Substitutions in an antibody against UDP-N-acetylmuramate-L-alanine ligase

The target is UDP-N-acetylmuramate-L-alanine ligase from the Parcubacteria group, possibly a single domain of it.

Target sequence: MYDDYAHHPTAIRKTLEAAREKFPHKKIVVAFHPHLYSRTKSFLNEFAEALSLADHAIVAPIYAAREEPDPEISNHTVADAARSFGGNVEAMDSFDEIRDRLLLEDEGTLIITMGAGDIYKIAEQIAD

Starting antibody Fv, numbered sequentially along each chain: VH: QVQLVQSGAEVKKPGASVKVSCKASGYTNLFTIYSWVRQAPGQGLEWMGVILGNGATKYAQKLQGRVTMTTDTSTSTAYMELRSLRSDDTAVYYCARLEDDDRLVWGQGTTVTVSS VL: DIQMTQSPSSLSASVGDRVTITCRASEDVLKFFSWYQQKPGKAPKLLIYAVDNLETGVPSRFSGSGSGTDFTLTISSLQPEDFATYYCQQMNRGLTFGQGTKLEIK

The predicted pose of the binder on its target:
């Protein structure tokens, strides 16, 4: 918990596998907020594979924390990799856009928010 | 403006291997995605596999075990090696580099002929 | 895999004709849809990307339209250099191509 493992691709994979087992008939949509350019770059293929386990995944802009921006990696880089592997994954550049997209989902959809802390605010906004 | 230049034509015997190179120039991002596509004479375009900027790969299932894709970022060159060649591997082999998430830039193609 | 089905498989037309070629994807491909032209012995040449964006250097008589699963390439006034094979291509999930449409002079 208190290490970075919660933002690691393995956590995404395990969460989506558990959701699929518990709710085998629901559409699973995940909104993921990557933490750190360096982590995202290092685990690019693992993020791509894990996010592809969802029926649809949305990647929010990378949370830099205190890192300098890396022009070679972005949320679009993650989505591109996932799509090239056959996943249904897209990038969105604002939390408002992500929220609006998630509001289109109905009762048959399980919505999961994961990653950096700010993404959970979207879940609060759509629960009402 | 990105340009992709591939290695020259190859003639091989069945059972041999071929390694095709694809050198990129004129780009601003070294960390991108390459796809390899081939086209047999008179046929359509067939996807072979993809390599990510970190070196991870995914291959077409029919080519699993016979294909290896690599990159050398110091020379901006992607490589595709196809082993255990058969006559039905005769094709033009293309590299394609992803630009701007929605556009592919193509190399000129490399003809590989497999004959006894 | 997303299946890409082009219609027609071949087409005969005269210089000056308006030509349309269609492509149907087996599932939604969003904006990740392109059209290519290929002449014998040459690499595929990108014409249209992201459904309706004309690649630099491609004549304005070419246009793309459509959304979701149904897409159209239009050549408004066919020129002699336009006789070629045309391919649709998606990259929303994996990378797949249509079977091609051969455009021949009548």
């Amino acid at each position: 918990m208190y290490d970075d493992y919660a933002h690691h691709p393995t956590a995404i994979r395990k969460t989506l596998e558990a959701a699929r087992e518990k709710f085998p008939h629901k559409k699973i949509v995940v909104a993921f907020h990557p933490h750190l350019y360096s982590r995202t770059k290092s685990f690019l293929n693992e993020f791509a594979e894990a996010l592809s386990l969802a029926d649809h995944a949305i990647v929010a802009p990378i949370y830099a924390a205190r890192e300098e921006p890396d022009p070679e990696i972005s949320n679009h880089t993650v989505a591109d990799a996932a799509r090239s592997f056959g996943g249904n994954v897209e990038a969105m550049d604002s939390f408002d856009e992500i929220r609006d997209r998630l509001l289109l989902e109905d009762e048959g959809t399980l919505i999961i928010t994961m990653g950096a802390g700010d993404i959970y605010k979207i879940a609060e906004q759509i629960a009402d | 403006q990105v340009q992709l230049v591939q290695s020259g034509a190859e003639v091989k015997k069945p059972g041999a291997s071929v390694k095709v190179s694809c050198k990129a120039s004129g780009y601003t991002n070294l960390f991108t995605i390459y796809s390899w596509v081939r086209q047999a004479p008179g046929q359509g375009l067939e996807w072979m596999g993809v390599i990510l900027g970190n070196g991870a790969t995914k291959y077409a299932q029919k080519l699993q075990g016979r294909v290896t894709m690599t990159t050398d970022t110091s020379t901006s060159t992607a490589y595709m090696e196809l082993r255990s060649l058969r006559s039905d591997d005769t094709a033009v082999y293309y590299c394609a580099r992803l630009e701007d998430d929605d556009r592919l830039v193509w190399g000129q193609g490399t003809t590989v002929t497999v004959s006894s | 895999d997303i299946q890409m089905t082009q219609s027609p498989s071949s087409l005969s037309a005269s210089v000056g004709d308006r030509v349309t070629i269609t492509c149907r994807a087996s599932e939604d491909v969003l904006k990740f849809f392109s059209w290519y032209q290929q002449k014998p012995g040459k690499a595929p040449k990108l014409l249209i990307y992201a459904v309706d964006n004309l690649e630099t250097g491609v004549p304005s008589r070419f246009s793309g339209s459509g959304s979701g699963t149904d897409f159209t390439l239009t050549i408004s006034s066919l020129q002699p250099e336009d006789f070629a094979t045309y391919y649709c291509q998606q990259m929303n999930r994996g990378l797949t191509f249509g079977q091609g449409t051969k455009l021949e002079i009548k």

All structures and binding changes here are computed predictions, not measurements.

Heavy K58, in CDR-H2, lies against target F85 and hydrogen-bonds to its backbone. What does heavy K58→Y do to target engagement? It probably weakens it greatly. No reliable pose emerges, so the new contacts are unknown. A rigid ring may be unable to reach the backbone as the flexible lysine does.

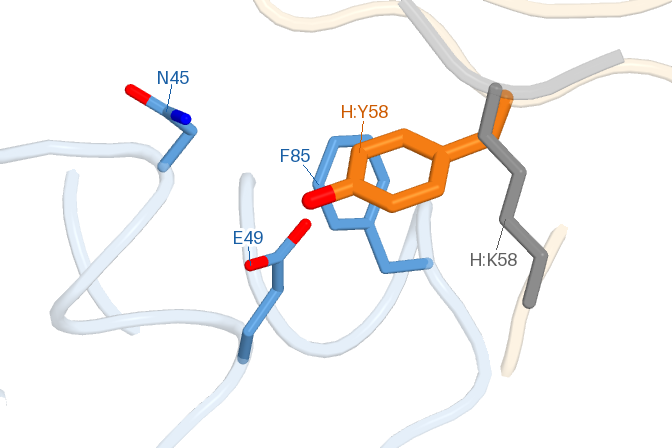
Heavy K58→Y laid onto the parent's pose near target N45, E49 and F85, with the old side chain gray, the new one orange and target residues blue. Throughout, dashed lines are the polar contacts of just the one model drawn; some don't hold up in repeat predictions, and the text doesn't count them.

Heavy N54, also in CDR-H2, hydrogen-bonds to target N45. If the binder carries heavy N54→I, does binding get stronger? No, it is predicted to weaken. Isoleucine only grazes N45 and has no polar group to offer its amide, which likely explains the decline.

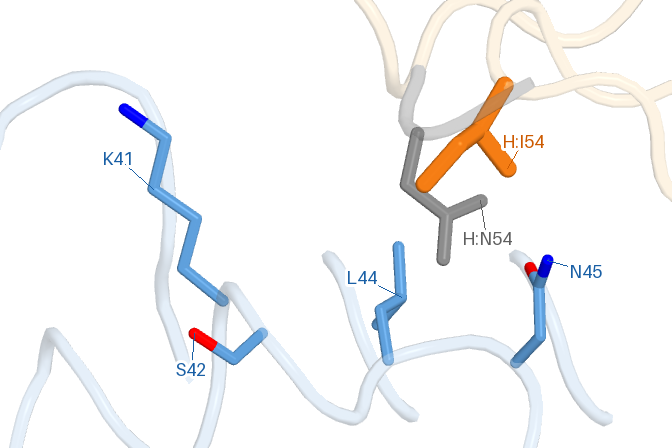
Heavy N54→I with target K41, S42, L44 and N45.

Heavy I33 in CDR-H1 rests on target D80, A81 and S84, heavy V50 in CDR-H2 on S84 and F85, and light N92 in CDR-L3 brushes R83 and G87. Is combining heavy I33→V, heavy V50→A and light N92→H a gain, a loss or neutral? It is a large predicted loss, with no dependable pose. Shrinking two side chains may leave a gap against the target helix, though no substitution can be singled out.

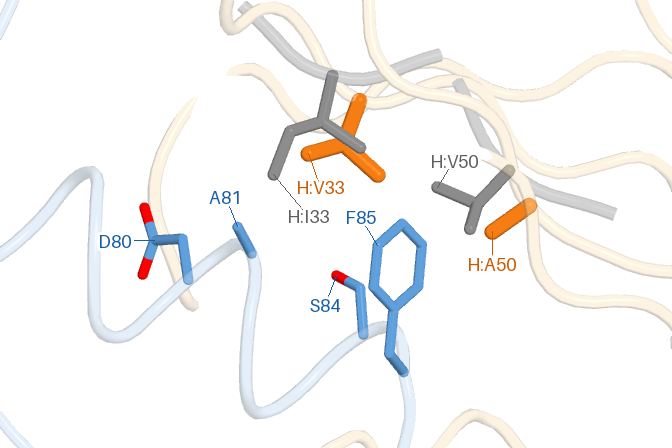
Heavy V50→A and I33→V with target D80, A81, S84 and F85.

Heavy F31 in CDR-H1 contacts target K41, L44, E72 and T77. Heavy T57 in CDR-H2 skims F85, and heavy D101 in CDR-H3 sits near the like-charged D80. How does binding shift with heavy F31→N, T57→W and D101→Y? The prediction shifts far downward, and the binder cannot be placed with confidence. Any relief of charge repulsion may be outweighed by losing the F31 ring or accommodating two bulky newcomers.

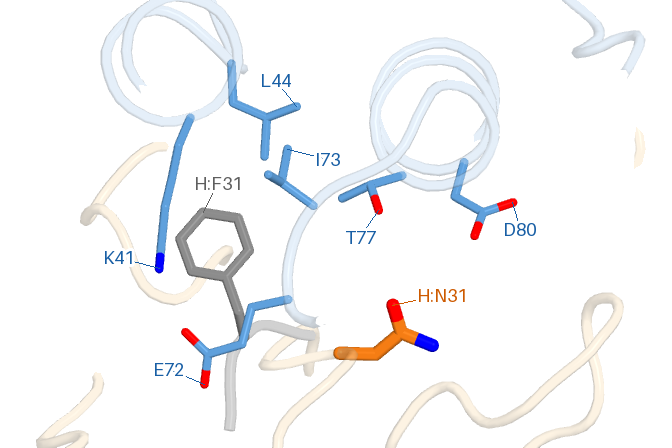
Heavy F31→N laid onto the parent's pose near target K41, L44, E72, I73, T77 and D80.

Heavy L98 in CDR-H3 leans on target D80, while heavy I33 meets D80, A81 and S84, and heavy T57 skims F85. Do heavy I33→T, T57→G and L98→M together compromise binding? Yes, severely in the prediction, and the pose is uncertain. Threonine offers the helix less nonpolar surface and glycine may loosen CDR-H2, but their effects cannot be separated from the methionine's.

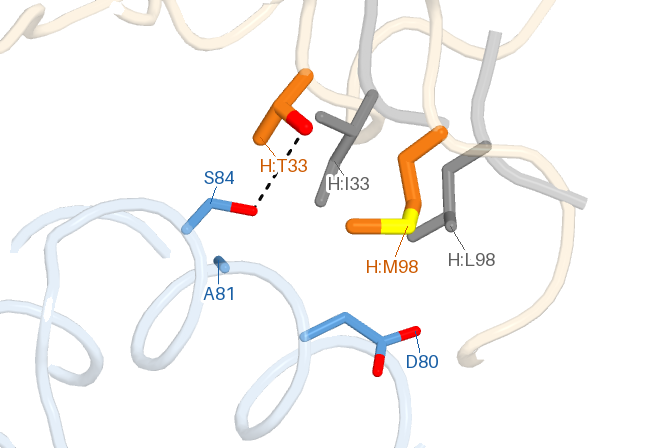
Heavy I33→T and L98→M with target D80, A81 and S84.

Light G94 in CDR-L3 shares a backbone-to-backbone hydrogen bond with target R83. Heavy N54 bonds to N45, and heavy L98 touches D80. Do heavy N54→I, heavy L98→E and light G94→P leave the target more firmly bound? No, it is expected to be bound far less firmly, and no trustworthy pose results. Besides repeating the unfavorable isoleucine, this variant plausibly puts an acid beside D80 and stiffens a hydrogen-bonding backbone.

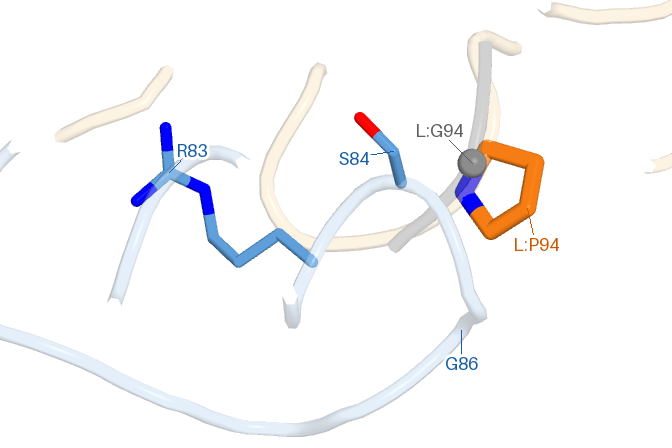
Light G94→P with target R83, S84 and G86.

Heavy D100, in CDR-H3, has no steady contact with the target. What follows for engagement from heavy D100→K? It probably becomes much stronger, and this variant is the new parent. The lysine makes no steady contact either. Elsewhere, heavy Y27 gains a hydrogen bond to target E72, and heavy D102 forms a salt bridge with R83 while nearing D80. Heavy L52 loses contact with N45 and A81, and heavy A56 with N45. The benefit seems indirect: reversing one charge in an acidic loop may reposition it or ease repulsion from the target's acids.

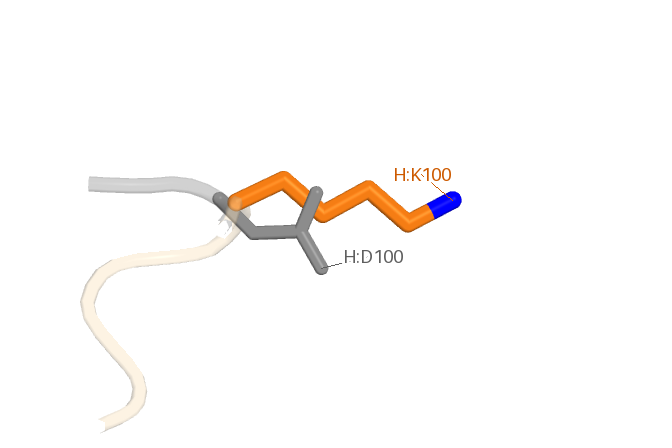
Heavy D100→K, with no target residue close enough to draw.

Light V51 in CDR-L2 has no steady target contact, whereas heavy N54 bonds to target N45 and light G94 to the backbone of R83. Would heavy N54→I, light V51→A and light G94→L strengthen binding? No, they are predicted to weaken it greatly. I54 rests on N45, A51 stays clear, and L94 keeps the backbone bond while pressing on target F85 and G86. Heavy L52 regains target A81, but heavy K58 loses its bond to F85. The added nonpolar contact apparently cannot repay two lost hydrogen bonds, though the blame cannot be divided.

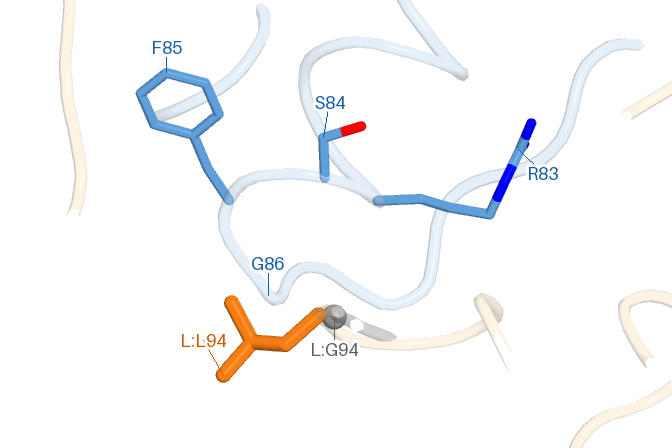
Light G94→L with target R83, S84, F85 and G86.

In this parent, heavy L30 in CDR-H1 has no steady contact, heavy T57 skims target F85, and heavy D102 in CDR-H3 pairs with R83 but lies near D80. Do heavy L30→P, T57→A and D102→S amount to a gain, a loss or neither? They give a predicted gain, and all three carry forward. P30 settles on target L44, A57 still skims F85, and S102 hydrogen-bonds to D80. Heavy F31 trades K41 for D80 and A81, and heavy I33 trades D80 and S84 for A81. Replacing repulsion with a hydrogen bond may be worth the lost salt bridge, and proline may steady its loop, but neither is tested alone.

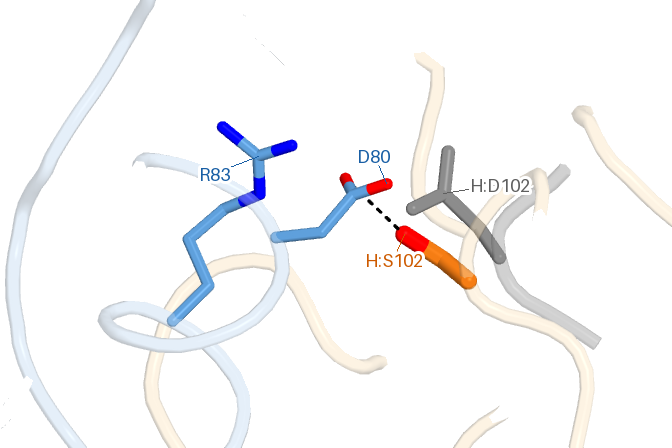
Heavy D102→S with target D80 and R83, the old binder laid onto the new pose.

Heavy F31 now spans target L44, T77, D80 and A81. Which way, if any, does heavy F31→L move binding? Predicted binding moves down. Leucine keeps L44 but turns to K41 and I73. Heavy N29, I33 and V50 gain contacts, while heavy L52 and N54 lose some around target N45. The broad ring probably bridges the two helices better than a smaller side chain can.

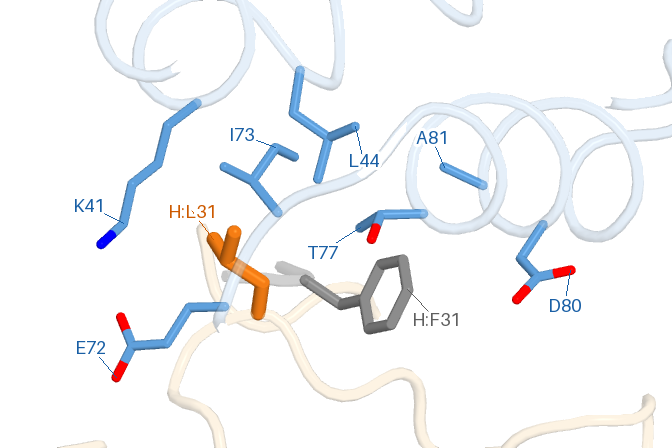
Heavy F31→L with target K41, L44, E72, I73, T77, D80 and A81.

Heavy K58 still lies on target F85 and bonds to its backbone. Does heavy K58→V compromise binding relative to the parent? Yes, the prediction is weaker. Valine keeps the packing but cannot make the hydrogen bond. Together with the tyrosine variant, this suggests that the position needs a long, flexible donor.

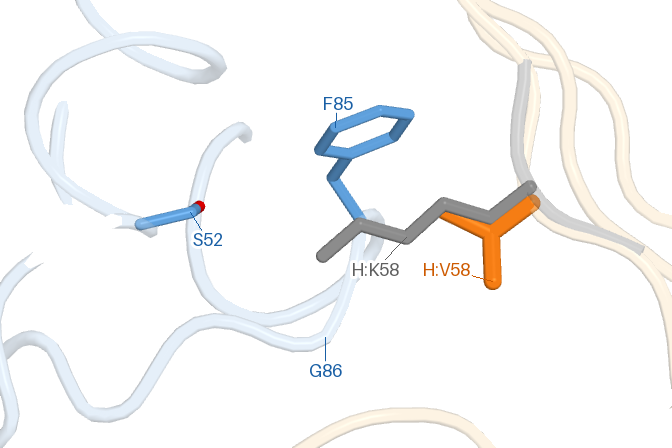
Heavy K58→V with target S52, F85 and G86.

Heavy F31 covers target L44, T77, D80 and A81, heavy I33 touches A81, and heavy G53 in CDR-H2 brushes N45. Is the target held more firmly with heavy F31→V, I33→L and G53→N? No, less firmly, as modelled. V31 retains only L44 and A81, L33 moves to S84 and F85, N53 still only brushes N45, and heavy P30 adds I73. The decline fits a need for a large side chain at heavy 31, although the other substitutions may contribute.

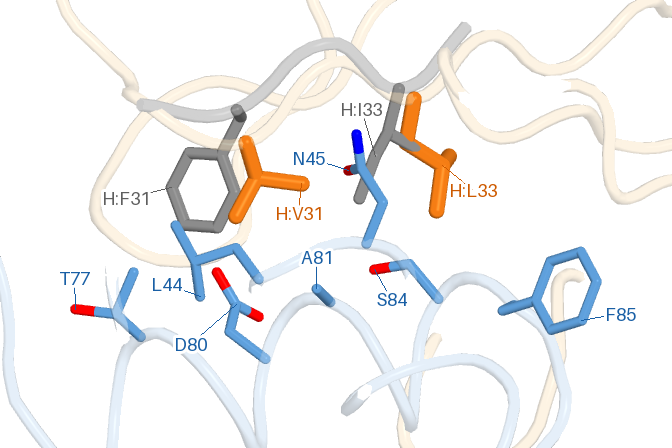
Heavy F31→V and I33→L with target L44, N45, T77, D80, A81, S84 and F85.

Light G94 retains its backbone bond to target R83. What does light G94→P alone mean for engagement? It probably becomes much weaker. Proline touches target G86, but the bond disappears and light R93 loses contact with G87. Proline lacks an amide hydrogen and restricts the backbone, either of which could break the bond. The earlier leucine variant, with its accompanying substitutions, declined despite keeping it, so this bond alone seems insufficient.

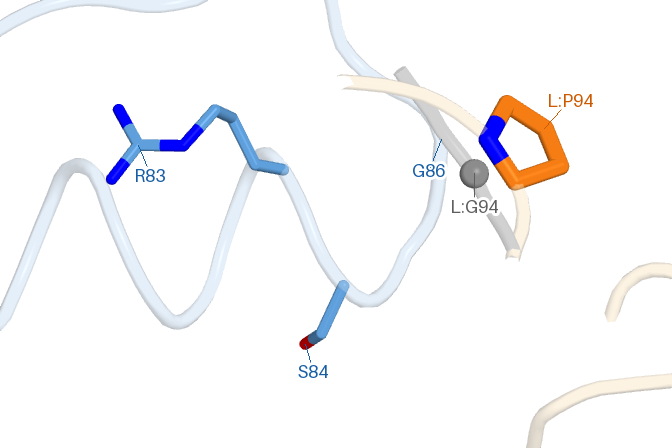
Light G94→P with target R83, S84 and G86.

Heavy N54 now contacts target N45 and E46 and hydrogen-bonds to E46 and E49. Would heavy N54→K make binding stronger? No, it is expected to weaken. Although lysine might seem suited to those acids, it bonds to neither and merely grazes K41, S42 and N45. Heavy F31 also slips from T77, D80 and A81 to K41 and I73, and heavy N29 picks up E72. As with isoleucine, the likely cost is losing the compact amide's hydrogen bonding.

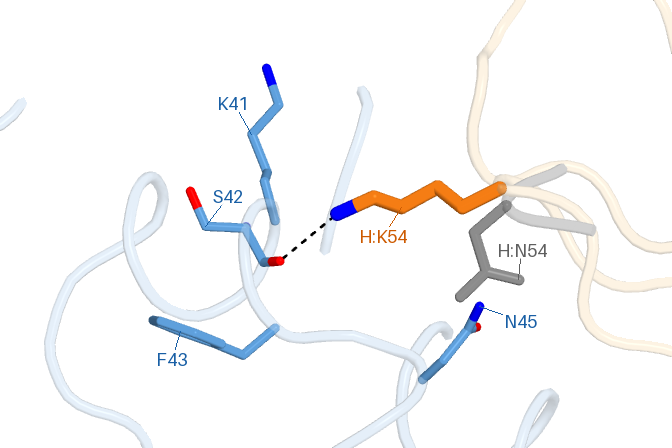
Heavy N54→K with target K41, S42, F43 and N45, the old binder laid onto the new pose.

The best design carries heavy L30→P, T57→A, D100→K and D102→S. It is predicted to bind much better than the start, with a confidently modelled interface.

Its sequence: VH: QVQLVQSGAEVKKPGASVKVSCKASGYTNPFTIYSWVRQAPGQGLEWMGVILGNGAAKYAQKLQGRVTMTTDTSTSTAYMELRSLRSDDTAVYYCARLEKDSRLVWGQGTTVTVSS VL: DIQMTQSPSSLSASVGDRVTITCRASEDVLKFFSWYQQKPGKAPKLLIYAVDNLETGVPSRFSGSGSGTDFTLTISSLQPEDFATYYCQQMNRGLTFGQGTKLEIK

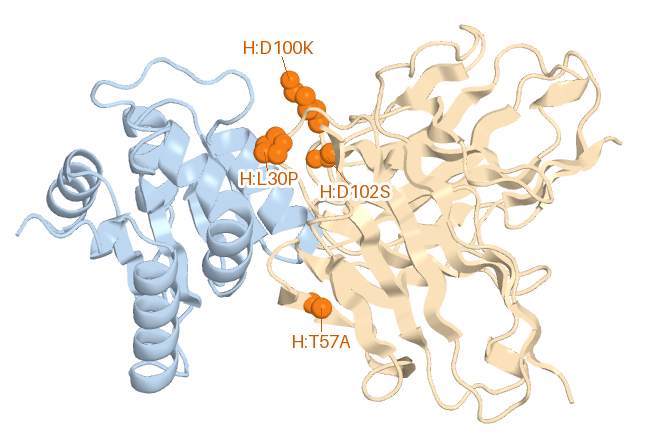
The final complex, with the target pale blue, the binder pale orange and side chains that differ from the start as orange spheres.

The predictions favor nonpolar cover for the target's helices: an aromatic ring at heavy 31 across L44, T77, D80 and A81, supported by heavy P30 and I33, with heavy V50 and L52 against F85. Around this they favor well-placed hydrogen bonds, from asparagine at heavy 54 to target E46 and E49, lysine at heavy 58 to the F85 backbone, and glycine at light 94 to the R83 backbone. They also favor a less acidic CDR-H3, with lysine at heavy 100 and, on evidence from a combined variant, serine at heavy 102 beside target D80. They disfavor shrinking heavy F31, placing proline at light 94, and exchanging those hydrogen bonds for nonpolar contact or a merely complementary charge.